Side-chain replacements in an antibody Fv designed against a UPF0235 protein

The target was UPF0235 protein E3J93_05875, from Chloroflexota: MNTGMVIEKIKIWVQVHPNARRNEVQGEKDGIWQLKIAAPPVRGRANQELINFLSDVLQVSKSNLAIEKGLSRRRKLIDIRGLAQEQVKARFNDIIRQQL

The starting Fv was: VH: EVQLVESGGGLVQPGGSLRLSCAASGFTFSHSIMNWVRQAPGKGLEWVGVIGFRPSPYTTHYAESVKGRFTISRDDSKNSLYLQMNSLKTEDTAVYYCARNGPPLGEPPDSPGYRAPWGQGTTVTVSS VL: DIVMTQTPLSLSVTPGQPASISCKSSQSLRFNPDFTTLNWVLQKPGQSPQRLIYEVSYRDSGVPDRFSGSGSGTDFTLKISRVEAEDVGVYYCMQSLDDRTFGQGTKLEIK

The site comprised helical target residues within E49–V57 and N93–Q99, the strand segment V25–G27, and loop residues including R21–N23, Q59 and L100. All structures and binding effects were computed, not measured. Numbering is sequential along each chain. Antibody residues are marked VH or VL, and unmarked residues belong to the target. Each candidate was built on, and compared with, the best so far, called the working design.

The first candidate carried VL N32W/F35H in CDR-L1. The starting Fv could not be placed reliably on the target, so its residues had no assignable contacts. Predicted affinity fell. The candidate's placement was also uncertain, leaving the drop unexplained.

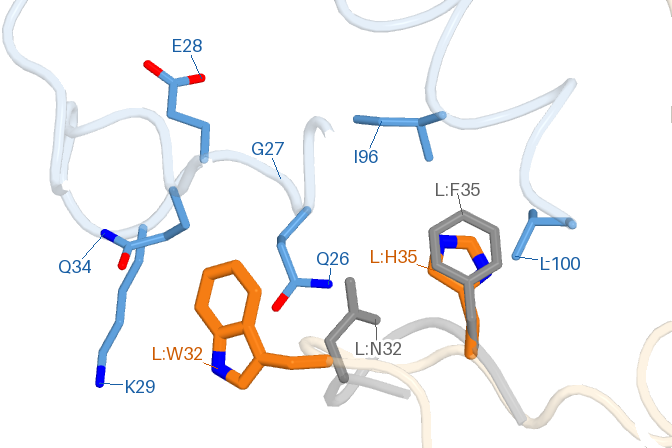
VL N32W/F35H near target Q26, G27 and I96, with the old binder laid onto the new pose (old side chains gray, new ones orange, target residues blue). These views use one predicted model apiece and draw its polar contacts as dashes; the text follows the consensus of the predictions, so the two can differ.

VH L105A with VL F35G shrank hydrophobic side chains in CDR-H3 and CDR-L1. Predicted binding was reduced. Lost nonpolar surface may have mattered, but there was no dependable pose to check.

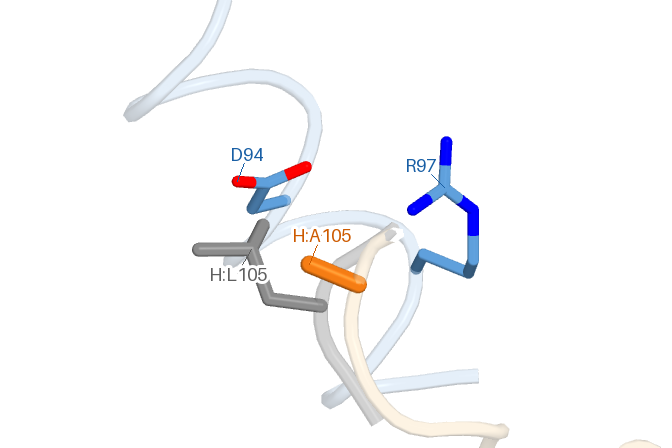
VH L105A near target D94 and R97, with the old binder laid onto the new pose.

VH F53Y with VL L97D added a hydroxyl to CDR-H2 and a charge to CDR-L3. By the model, this candidate was less likely to bind. Its contacts remained unresolved.

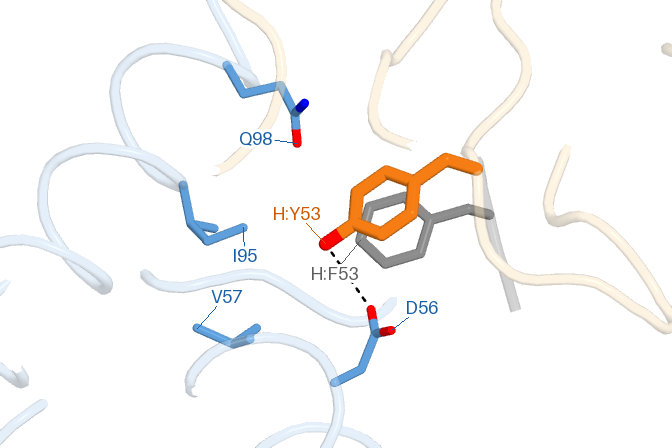
VH F53Y near target D56, V57, I95 and Q98.

VH T59V/L105Y swapped a hydroxyl for a methyl in CDR-H2 and put a ring into CDR-H3. Predicted affinity dropped, again without a trustworthy structure to say why.

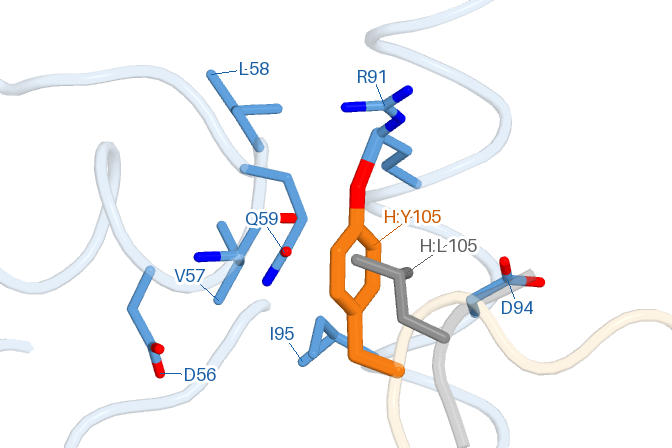
VH L105Y near target Q59, R91, D94 and I95.

VH H31R with VL F31Q placed long polar side chains in CDR-H1 and CDR-L1. Predicted binding was reduced, and the start remained the working design. No reliable interface emerged.

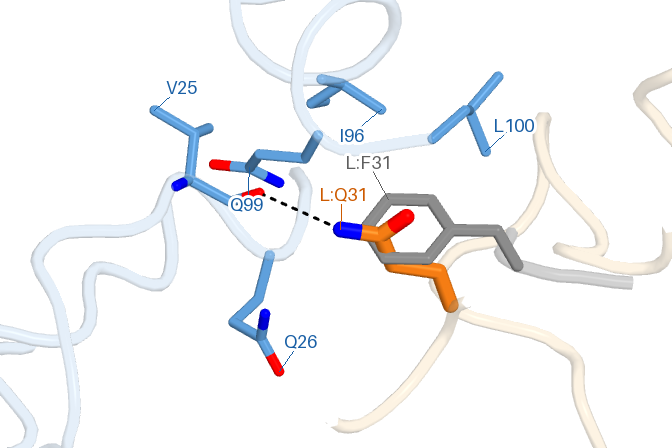
VL F31Q near target Q26, I96 and L100.

VH I33T with VL Y58K brought a small polar residue to CDR-H1 and a positive charge to CDR-L2. Predicted affinity rose sharply, and this became the working design. The Fv now had a credible pose, with the VH T33 backbone hydrogen-bonded to target Q98. VL K58 lay near target R97, a normally unfavorable meeting of like charges. Threonine may have let the backbone approach where isoleucine crowded it, though neither replacement was tested alone.

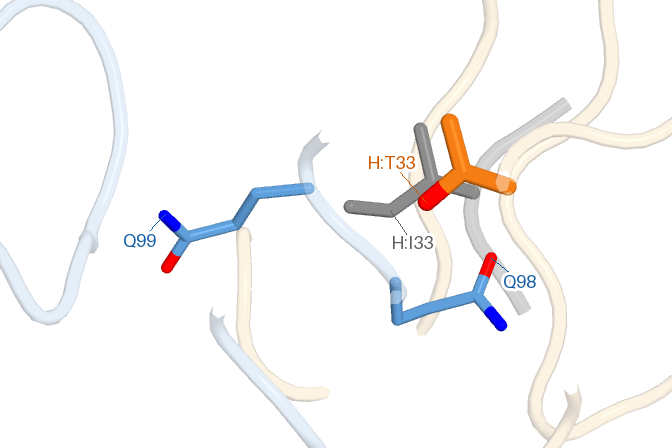
VH I33T beside target Q98 and Q99.

VL F35L/E55S replaced a ring resting against target I96, R97 and L100, and a glutamate salt-bridged to R97. The model judged binding far less likely and could no longer place the Fv. Both old residues had engaged R97, so removing the broad ring and complementary charge together probably undermined that patch.

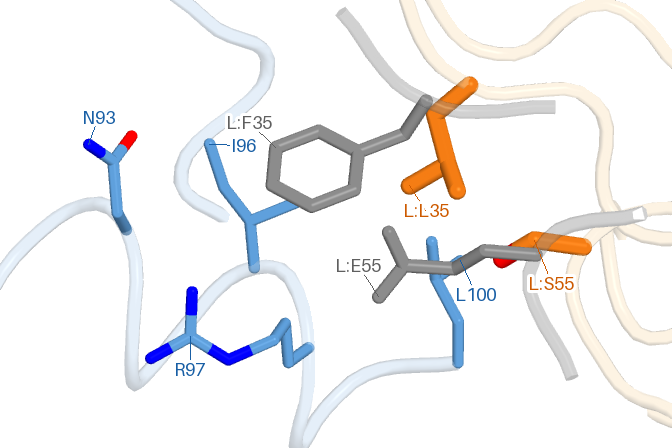
VL F35L/E55S near target N93, I96, R97 and L100.

Next came VH P55L with VL K58D. The proline lay against target F53 and D56, its backbone hydrogen-bonded to N23, while the lysine sat near R97. Predicted affinity fell. VH L55 kept the proline's contacts and reached V57, and VL D58 ended the like-charge pairing without finding a partner. However, VH T33 lost its backbone bond to Q98, VH F53 left I95, and VH R54 left D56. Proline's rigidity may have been positioning its neighbors.

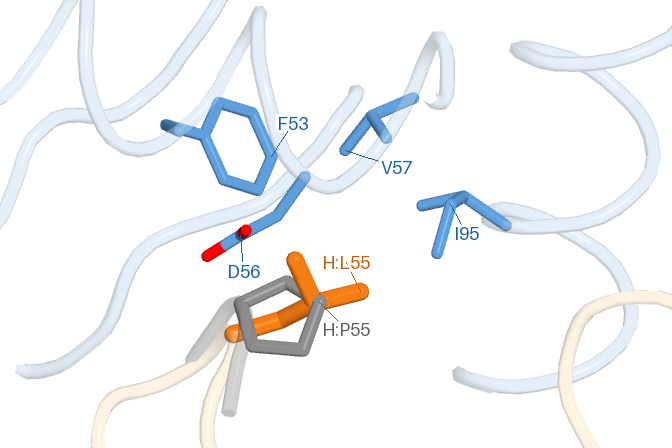
VH P55L near target F53, D56, V57 and I95.

VH S32Y with VL F31A enlarged a serine that only grazed target Q98 and removed a ring contacting Q26, I96 and L100. Predicted binding was greatly reduced. The pose became uncertain, perhaps through crowding by tyrosine, a gap left by alanine, or both.

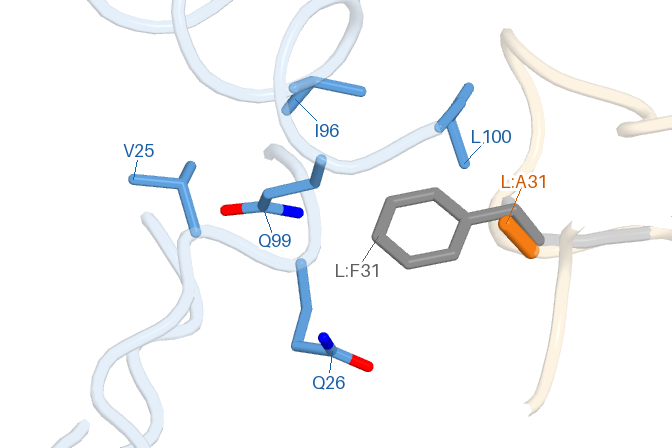
VL F31A near target Q26, I96 and L100, with the variant laid onto the earlier design's pose.

VH S32R with VL K58P changed the same serine and the lysine near target R97. Predicted affinity fell steeply. VH R32 leaned on Q98, and VL P58 made no lasting contact. The VH T33 side chain gained a bond to the Q98 backbone, but the VH T33 and VH G102 backbones lost theirs to Q98, as did VH N101 to the Q99 backbone. Arginine's bulk may have disturbed this network, or proline may have distorted CDR-L2.

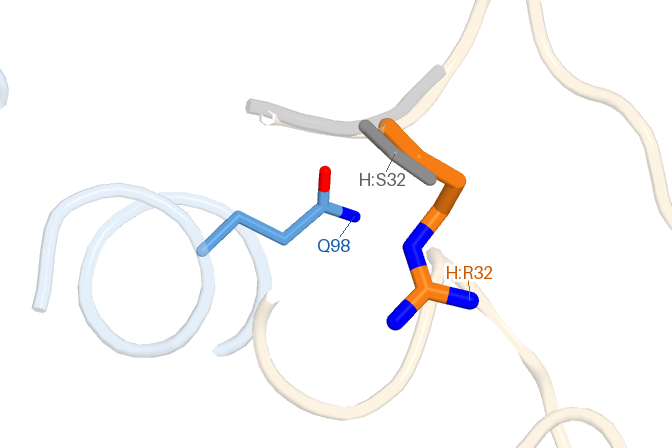
VH S32R beside target Q98.

VH S32V/G106L again replaced the serine skimming target Q98, along with a CDR-H3 glycine that had no stable contact. Predicted binding improved, and both replacements were carried forward. VH V32 packed against Q98, and VH L106 against Q59 and R91. VH T33 gained a bond to the Q98 backbone, VH P55 reached I95 and VL S96 met L100, although VH N101 lost its bond to Q99. Both new side chains plausibly helped by covering the methylene stems of polar target residues, which offer nonpolar surface.

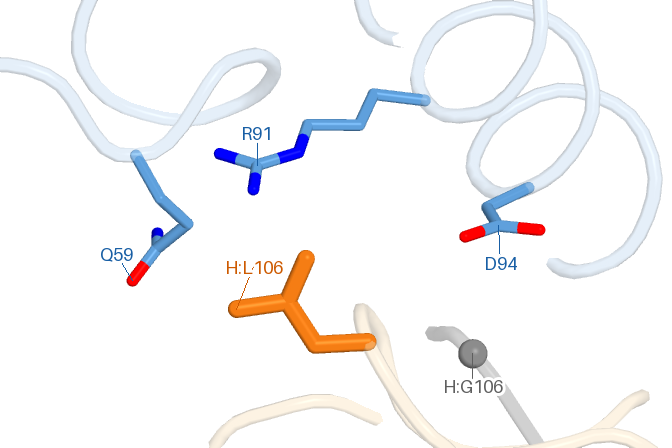
VH G106L near target Q59, R91 and D94.

VH V32A/P55G trimmed the valine on target Q98 and the proline on target F53, D56, V57 and I95. By the model, binding became less likely. VH A32 scarcely reached Q98, and VH G55 kept only the backbone bond to N23. VH F53 picked up V57, but VH R54 lost D56 and VL S96 lost its packing with L100. The smaller residues probably left the interface underfilled.

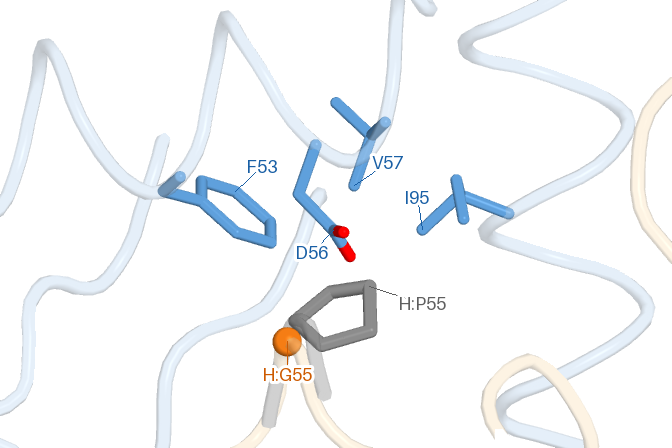
VH P55G near target F53, D56, V57 and I95.

VH V32Q with VL R100I exchanged that valine and a CDR-L3 arginine hydrogen-bonded to the backbone of target L100. A large fall in predicted affinity followed, with no reliable pose. Isoleucine's side chain cannot donate that bond, and glutamine may have been too long beside Q98.

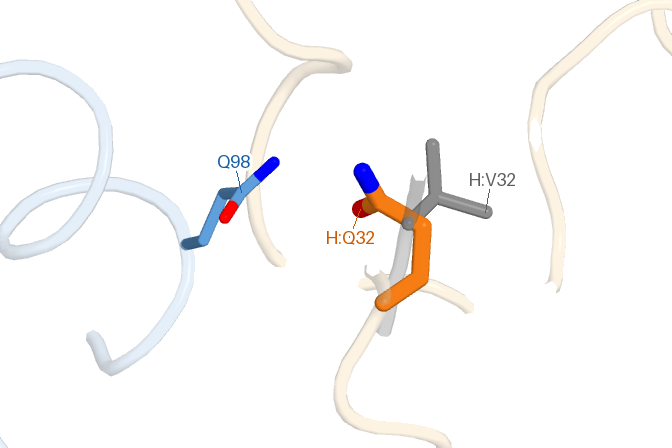
VH V32Q beside target Q98.

VL F31L/T37A reduced the ring touching target Q26, I96 and L100, and a threonine touching L100. Predicted affinity rose, making this the working design. VL L31 retained only Q26, while VL A37 still met L100. Across the interface, VH N101 regained its bond to the Q99 backbone, VH G102 bonded backbone to backbone with Q98, and VH P103 settled against R97. VH T33 lost its side-chain bonds to Q98, and VH P55 lost I95. A slimmer CDR-L1 may have let CDR-H3 sit better on the helix.

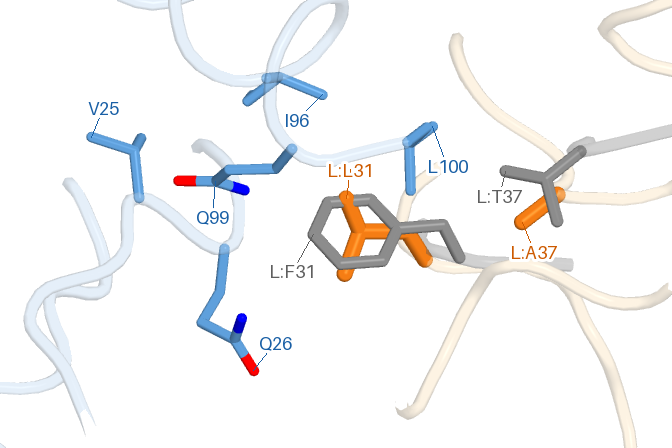
VL F31L/T37A near target Q26, I96 and L100.

VH P57T/T59W altered a proline that brushed target N23 and E49, and a threonine lying against R22. Predicted binding was much reduced. VH W59 still met R22, but VH T57 held no contact. The VH P55 and VH S56 backbones lost their bonds to N23, and VH F53 left Q98. New links from VH L106 to D94, and from VH Y114 and VL E55 to R97, apparently could not offset a loosened CDR-H2.

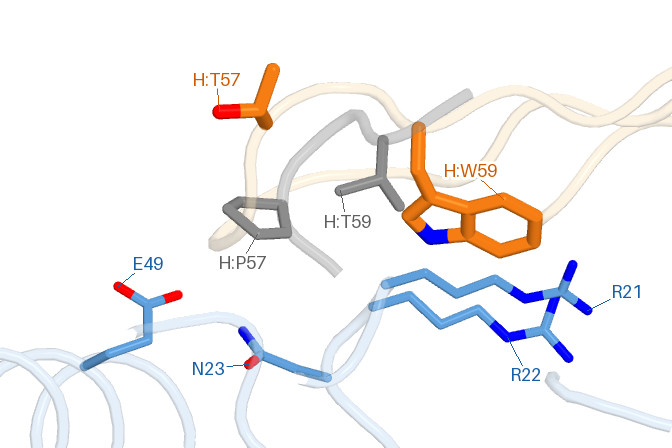
VH P57T/T59W near target R21, R22, N23 and E49.

VH F53L with VL N32I replaced a ring on target I95 and Q98, and an asparagine that hydrogen-bonded to the Q26 backbone and touched G27. The candidate was far less likely to bind, by the model, and its placement was uncertain. Lost aromatic packing, the lost hydrogen bond, or both could account for this.

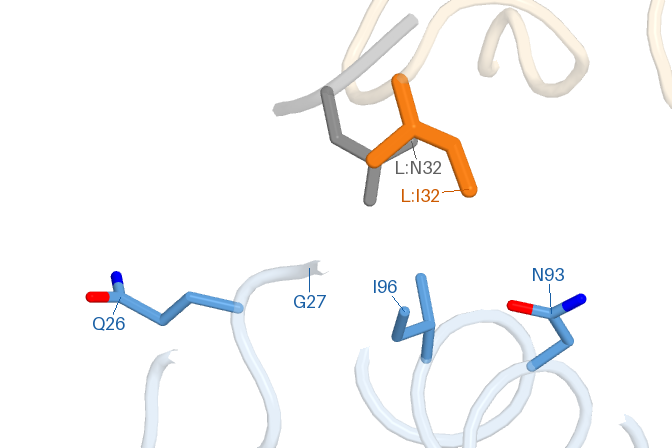
VL N32I near target Q26, G27, N93 and I96.

The best design overall carried VH S32V/I33T/G106L and VL F31L/T37A/Y58K, with a confidently modelled interface and far better predicted binding than the start. Its sequence was: VH: EVQLVESGGGLVQPGGSLRLSCAASGFTFSHVTMNWVRQAPGKGLEWVGVIGFRPSPYTTHYAESVKGRFTISRDDSKNSLYLQMNSLKTEDTAVYYCARNGPPLLEPPDSPGYRAPWGQGTTVTVSS VL: DIVMTQTPLSLSVTPGQPASISCKSSQSLRLNPDFTALNWVLQKPGQSPQRLIYEVSKRDSGVPDRFSGSGSGTDFTLKISRVEAEDVGVYYCMQSLDDRTFGQGTKLEIK

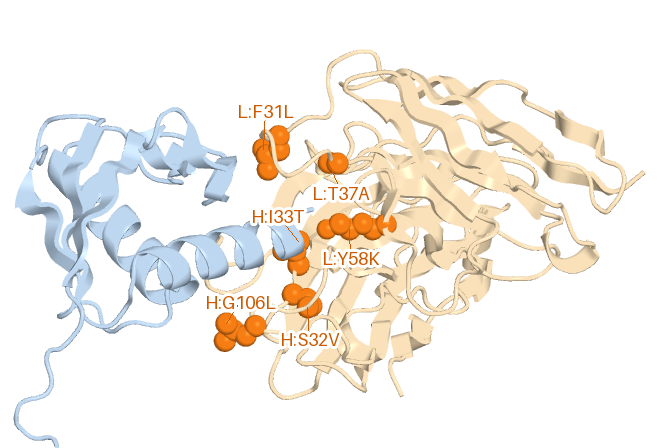
The final complex, with the target pale blue, the Fv pale orange and side chains that differ from the start as orange spheres.

Because replacements came in pairs, preferences at single positions remain inferences. The predictions favored an interface centered on target Q98, hydrogen-bonded by VH N101 and the backbones of VH T33, VH G102 and VH P103. They favored threonine at VH 33 and compact valine at VH 32, where serine and alanine hardly reached and larger residues accompanied steep losses. Nonpolar packing surrounded this center: aromatic VH F53 on I95 and Q98, aromatic VL F35 on I96, R97 and L100, VH L105 on D94 and I95, and VH L106 on Q59. Leucine at VL 31 and alanine at VL 37 sufficed against Q26 and L100, respectively.

At the edges, the favored design kept prolines at VH 55 and VH 57, CDR-H2 backbone bonds to target N23, and the VL N32 amide on the Q26 backbone. Acidic VL D98 and VL D99, never varied, formed salt bridges with the basic R21–R22 patch. The predictions argued against bulk at VH 32, replacing the rings of VH F53 or VL F35, removing the CDR-H2 prolines, and trading side chains that hydrogen-bond to the target's backbone for hydrophobic ones.